# Designing a minibinder against alkyl hydroperoxide reductase E

The target is alkyl hydroperoxide reductase E.

Target sequence: MGMTHASPRTALTGQPAPDFTLPSSGGDPVTLSSYRGHKNVVLVFYPLDFSPVCSMQLPEYSGRQDDFGDAGAVVLGVNRDSVYAHRAWAAEYGIEVPLLADMNLKVAHEYGVAIDERGTSQRAVFVIDREGVVRFEYVEEKTGDYTLRPEQVLAKVREL

Starting binder sequence: MEYSPEEQEIVRYIADNVNESRGLEGYTLKELKRTAYLILRGEIAYNPELSEEEKEKLRAQADRIMKEEFGDV

Every structure and binding outcome here is a computed prediction, with no measurement behind it.

## Round 1: S21P

Does S21P, in the binder's first helix, improve binding to the target?

Result: No, a large regression is predicted. Binder S21 only grazes target L48 and R118, yet with proline the binder cannot be placed reliably. Proline restricts the backbone, which this particular sequence may accommodate poorly. The starting sequence remains our working design.

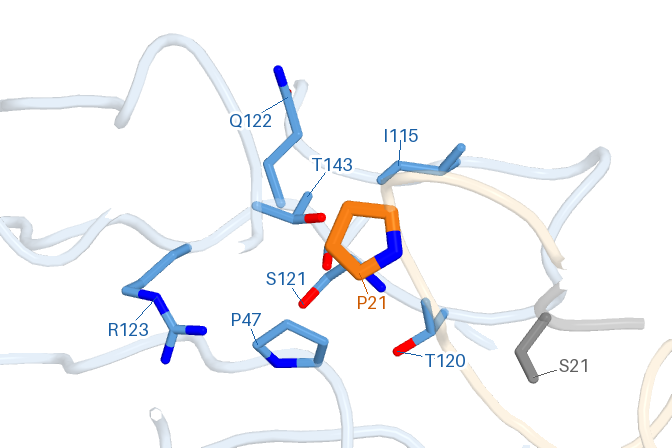
S21P laid onto the earlier pose near target P47, T120 and R123, with the old side chain gray, the new one orange and target residues blue. Here and below, any dashes link polar atoms that lie close in one sampled model; the text follows the consensus of the predictions, so the two can differ.

## Round 2: L24Q, E25Y and Y27T

How would the loop substitutions L24Q, E25Y and Y27T together change the binder's engagement?

Result: They greatly weaken predicted engagement and are dropped. In the working design, L24 rests against target R118, T120 and T143, E25 meets target K142 through G144, and Y27 hydrogen-bonds to target S51 and R123. The variant has no dependable pose, and this round cannot divide the blame.

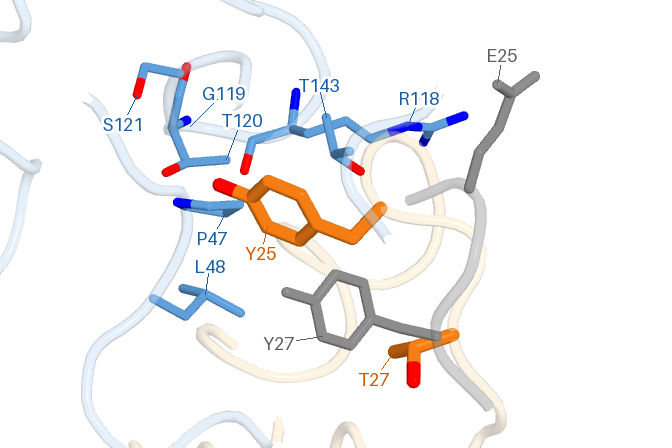
E25Y and Y27T laid onto the earlier pose, with target P47, R118, T120 and T143.

## Round 3: E25Y

What does E25Y alone do to the interaction?

Result: It loosens the modelled interaction severely, so we keep glutamate. Binder E25 lies against target K142 and forms backbone hydrogen bonds with T143 and G144. With tyrosine, no convincing complex emerges. Either the added ring or the loss of glutamate could be responsible.

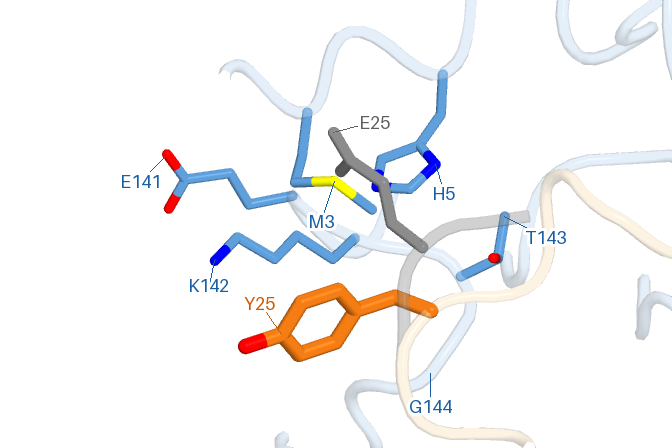
E25Y with target E141, K142, T143 and G144.

## Round 4: Y46R

Which direction does binding move with Y46R, in the binder's second helix?

Result: Steeply downward, by prediction. Binder Y46 leans on Y84, R87 and A88 of a target helix, while the arginine variant has no clear placement. A flat ring plausibly suits this surface better than a flexible, positive side chain beside target R87. Tyrosine stays.

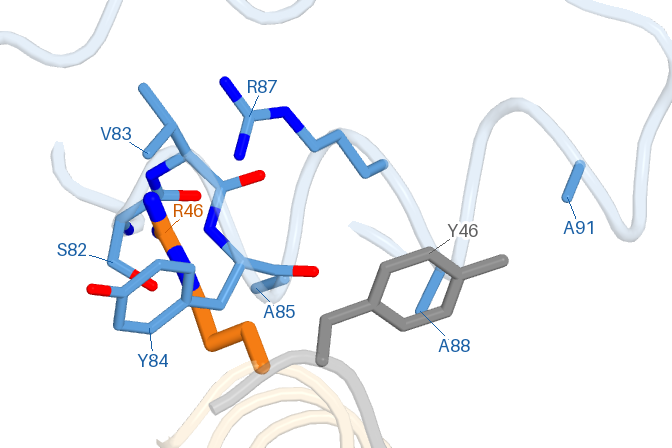
Y46R laid onto the earlier pose, with target Y84, R87 and A88.

## Round 5: P48W

Is binding enhanced by P48W, in the loop after the binder's second helix?

Result: No, predicted binding is greatly diminished. Binder P48 sits against target Y84, and tryptophan leaves the binder's position uncertain. The large ring may not fit, or the loop may need proline's stiffness. We keep proline.

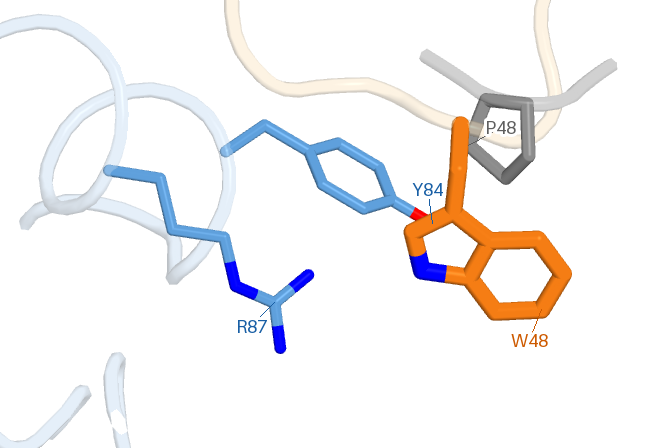
P48W laid onto the earlier pose, with target Y84 and R87.

## Round 6: T35I

How does T35I, in the binder's second helix, change binding?

Result: It badly erodes predicted binding and is set aside. Binder T35 nestles against L48, F50 and S51 in a target loop. Isoleucine removes the hydroxyl and adds bulk, and no reliable pose remains, suggesting that this spot prefers something small and polar.

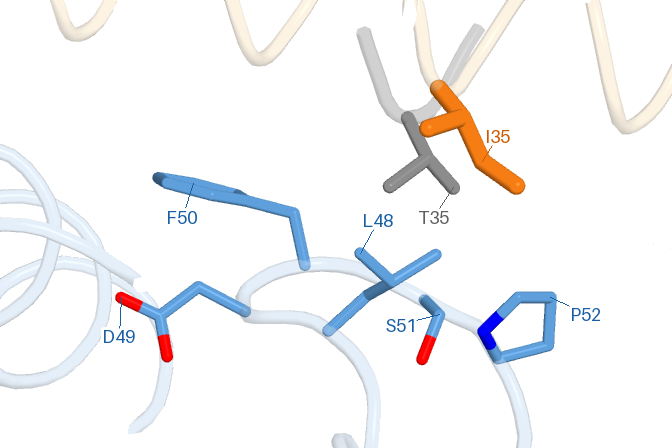
T35I laid onto the earlier pose, with target L48, D49, F50 and S51.

## Round 7: E43Y

Does E43Y, further along that binder helix, represent an improvement?

Result: No, a predicted regression. Binder E43 hydrogen-bonds to target S82. Tyrosine gives up that bond and rests on target Y84, while binder T35 loses contact with target S51. The aromatic contact apparently fails to repay these losses, so E43 stays.

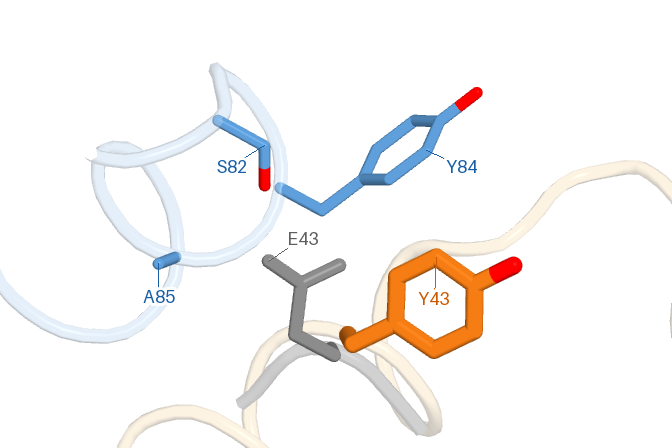
E43Y with target S82, Y84 and A85.

## Round 8: E25A

How would E25A, back in the binder's loop, change engagement?

Result: It sharply weakens computed engagement. Yet alanine keeps both the contact with target K142 and the backbone hydrogen bonds with T143 and G144, so the contacts do not explain the drop. Glutamate's negative charge might help near the target's lysine. We retain E25.

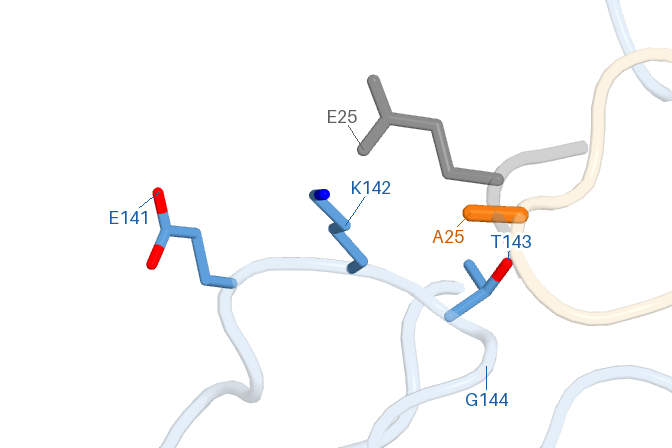
E25A with target E141, K142, T143 and G144.

## Round 9: E43T

What does E43T, in the binder's second helix, do to the interaction?

Result: It loosens the predicted interaction drastically, leaving no trustworthy pose. Threonine can form hydrogen bonds, but it is short and uncharged. Taken with the tyrosine result, this suggests that glutamate's reach and carboxylate suit target S82. The working design is unchanged.

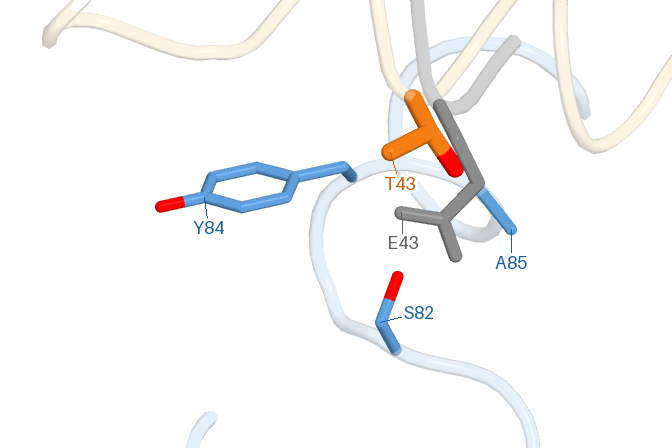
E43T with target S82, Y84 and A85.

## Round 10: E20A

Which direction does binding move with E20A, in the binder's first helix?

Result: Nowhere; predicted binding stays about flat. Binder E20 forms a salt bridge with target R80 and touches R118 and G119, whereas alanine touches target L48. Binder L24 also loses target T120, and binder E25 loses its backbone hydrogen bonds. The salt bridge seems dispensable, but without a gain alanine is not adopted.

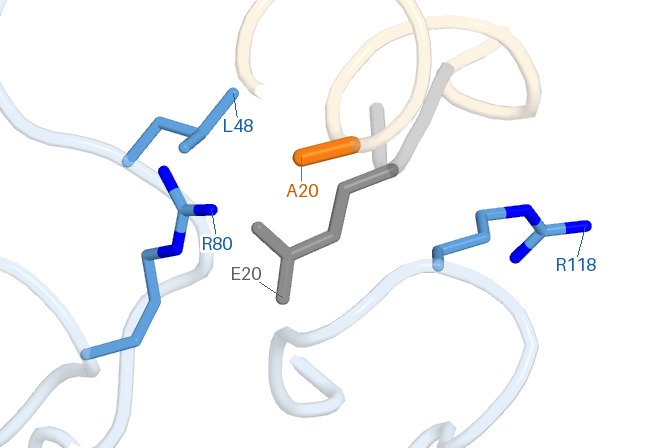
E20A, with the old binder laid onto the new pose, beside target L48, R80 and R118.

## Round 11: N47V

Is binding enhanced by N47V, just past the binder's second helix?

Result: No, it is predicted to fall a long way. Binder N47 only brushes target Y84, too light a contact to explain why the valine variant finds no settled placement. Asparagine may support a loop shape that branched valine resists. N47 stays.

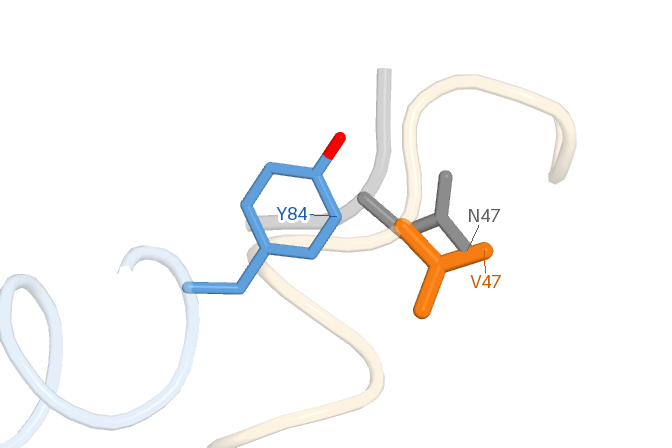
N47V laid onto the earlier pose, with target Y84.

## Round 12: K30A

How does K30A, in the binder's second helix, change binding?

Result: It leaves predicted binding much as it is. Neither lysine nor alanine makes lasting contact with the target, which probably explains the indifference. Binder Y27 gains contacts with target P47 and T143, to no evident benefit. The substitution is not carried forward.

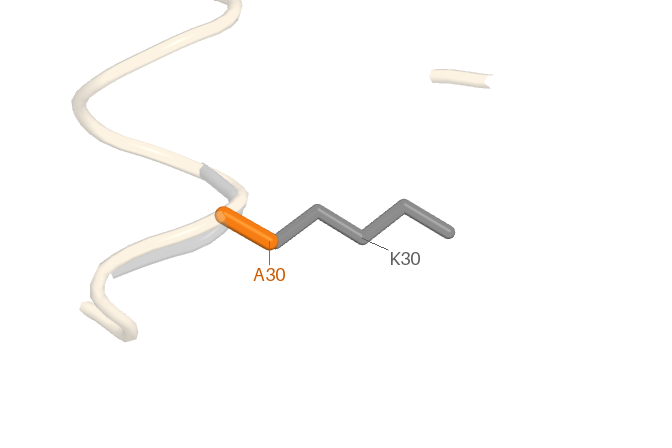
K30A, with no target residue close enough to be drawn.

## Round 13: Y27L

Is Y27L, in the loop before the binder's second helix, an improvement?

Result: No, a major regression in modelled binding. Binder Y27 hydrogen-bonds to target S51 and R123 while fitting against S51, P52 and G144. Leucine offers neither ring nor hydroxyl, and its complex is uncertain. Hydrophobic bulk alone appears insufficient, so tyrosine remains.

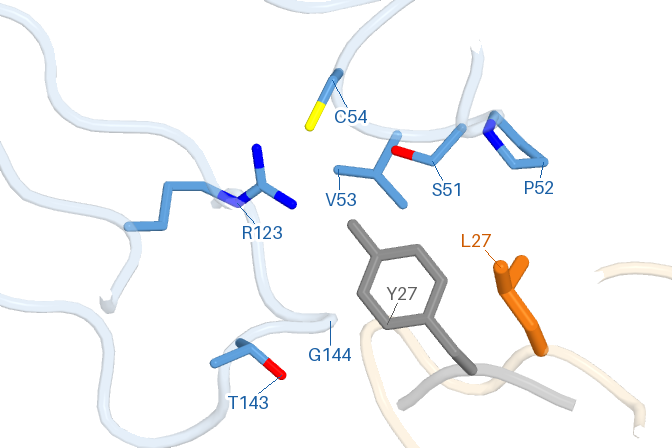
Y27L with target S51, P52, R123 and G144.

## Round 14: E20R

How would E20R, a charge reversal in the binder's first helix, change engagement?

Result: It strengthens predicted engagement, and R20 enters the working design. The salt bridge with target R80 gives way to two neighbouring positive charges, while contact with target R118 persists. Binder Y27 gains target P47, and binder L24 loses target T143. These contacts do not readily explain the gain, though both alanine and arginine suggest that position 20 needs no acid.

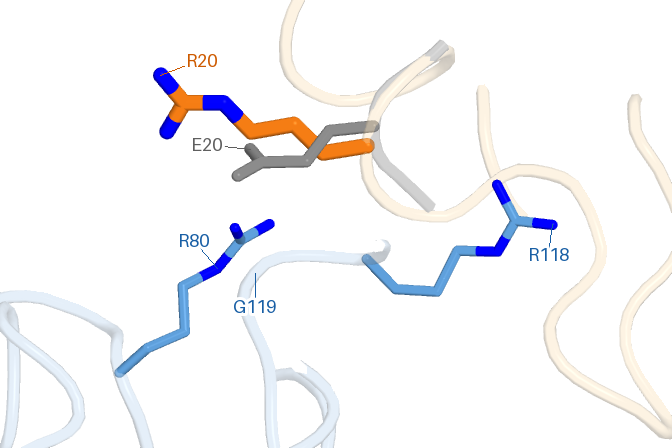
E20R with target R80, R118 and G119.

## Round 15: N17E, S21P and I39R

What do N17E and S21P in the binder's first helix, together with I39R in its second, do to the interaction?

Result: They tighten the predicted interaction, and all three are carried forward. At binder position 17, a hydrogen bond to target R80 becomes a salt bridge, although the new glutamate also lies near the negative target D81. Binder P21 settles against target L48, which serine only skimmed. Binder I39 scarcely reached target D49, F50, D81 and A85; arginine lies against them all and forms a salt bridge with D81.

Elsewhere, binder L24 regains target T143, and target L48 exchanges contact with binder T35 for binder Y27. Charge pairing plausibly helps, but no single substitution can take the credit. Notice that S21P, so damaging alone in round 1, is tolerated in this changed sequence.

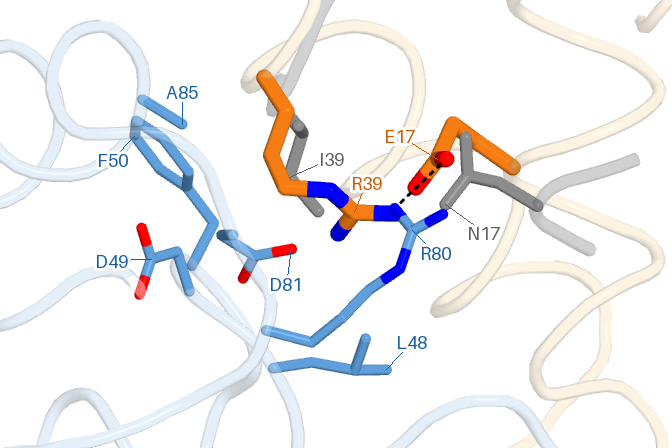
I39R and N17E with target D49, F50, R80, D81 and A85.

## Round 16: T35S

Which direction does binding move with T35S, in the binder's second helix?

Result: Upward, by prediction, so S35 joins the working design. Threonine's contacts with target F50 and S51 give way to a hydrogen bond from serine to the backbone of target D49, while binder Y27 loses target L48. Shedding a methyl group may let the hydroxyl approach that backbone, a reading that also fits the poor showing of bulkier isoleucine.

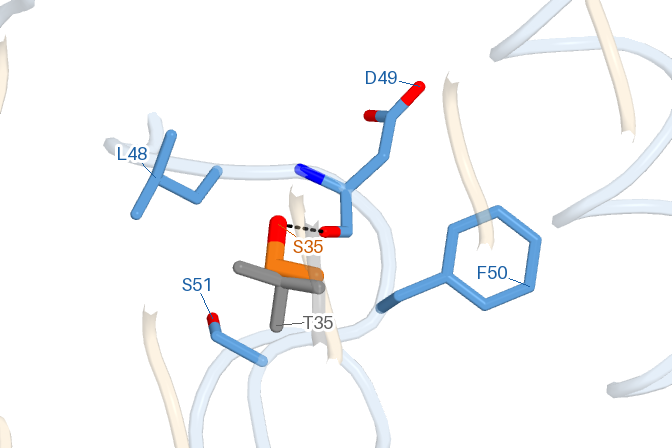
T35S with target L48, D49, F50 and S51.

## Round 17: E43Y

Is binding enhanced by E43Y in the present working design?

Result: No, predicted binding is diminished again. Binder E43 now both hydrogen-bonds to target S82 and touches Y84, and tyrosine keeps only the latter contact. Binder S35 gains target F50, apparently without compensating. Two setbacks in different backgrounds point to the hydrogen bond's value, and glutamate stays.

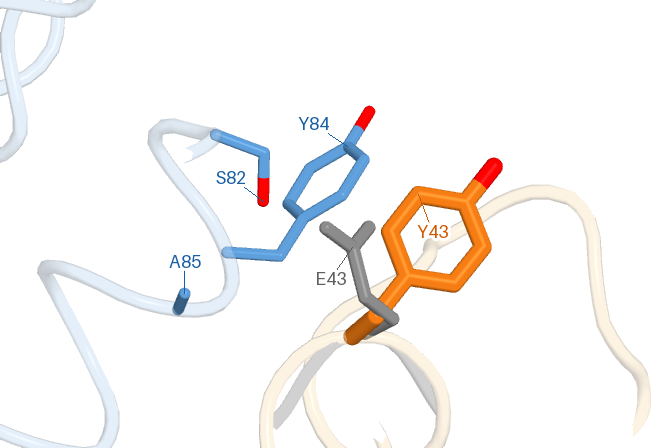
E43Y with target S82, Y84 and A85.

## Round 18: L38I

How does L38I, in the binder's second helix, change binding?

Result: It erodes computed binding heavily, so we keep leucine. Both side chains touch target F50, leaving the loss unexplained by contacts. Isoleucine branches closer to the backbone, which may alter the fit against the ring or suit the helix less well.

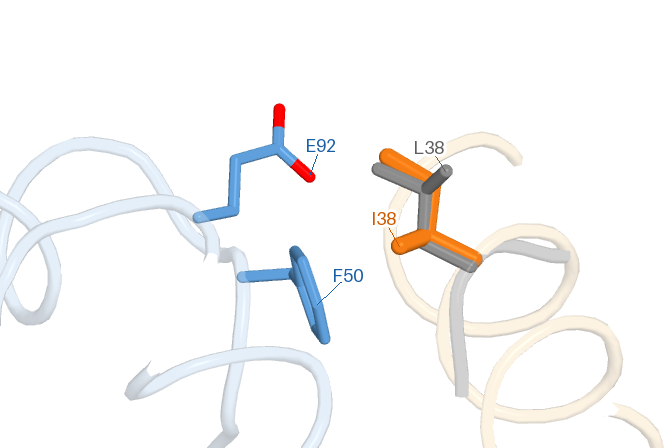
L38I with target F50 and E92.

## Round 19: R22F

Does R22F, in the loop after the binder's first helix, improve binding?

Result: No; predicted binding is neither notably better nor worse. Both residues make a backbone hydrogen bond to target R118, which may be why such different side chains perform alike. The working design keeps R22.

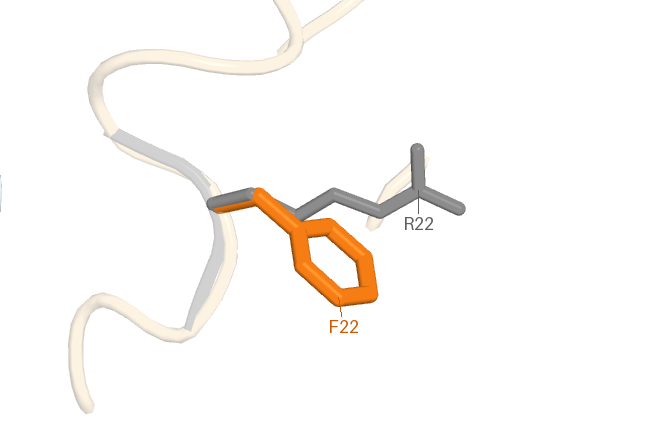
R22F, with no target residue close enough to be drawn.

## The final design

The best design overall is the one from round 16, carrying N17E, E20R, S21P, T35S and I39R. It is predicted to bind far better than the starting design, and its interface is modelled with confidence.

Final binder sequence: MEYSPEEQEIVRYIADEVNRPRGLEGYTLKELKRSAYLRLRGEIAYNPELSEEEKEKLRAQADRIMKEEFGDV

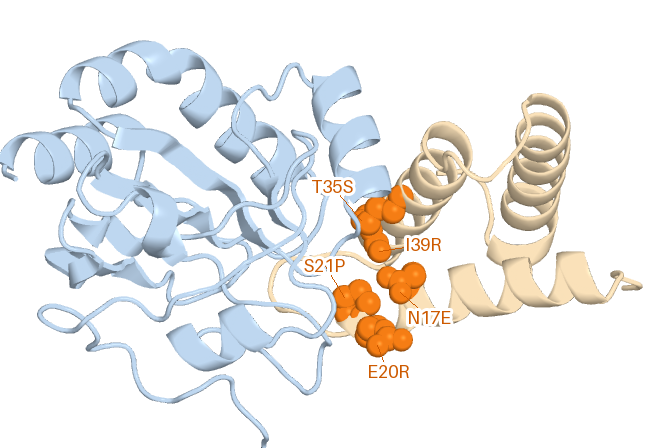
The whole final complex, with the target pale blue, the binder pale orange and side chains that differ from the start as orange spheres.

## What does this target want from a binder?

In the loop between the binder's first two helices, the predictions favor tyrosine at 27, hydrogen-bonding to target R123, and glutamate at 25, beside target K142. Along the second helix, they favor a small hydroxyl side chain at 35 for the backbone of target D49, leucine at 38 against target F50, and glutamate at 43 for target S82. Binder Y46, N47 and P48 gather around target Y84, and each is strongly preferred to the one replacement tried.

Near target L48, R80 and D81, the predictions favor binder E17, P21 and R39 as a set, supplying a nonpolar contact and complementary charges. They also favor arginine at binder position 20 despite the like charge nearby. Binder positions 22 and 30 appear tolerant, on one substitution each.

The predictions argue against nonpolar bulk at binder position 35, early branching at 38 or 47, a large ring at 48, and giving up the glutamates at 25 and 43 or the tyrosines at 27 and 46. They also disfavor proline at 21 as a lone change to the starting design, so each substitution is best judged within the sequence that carries it.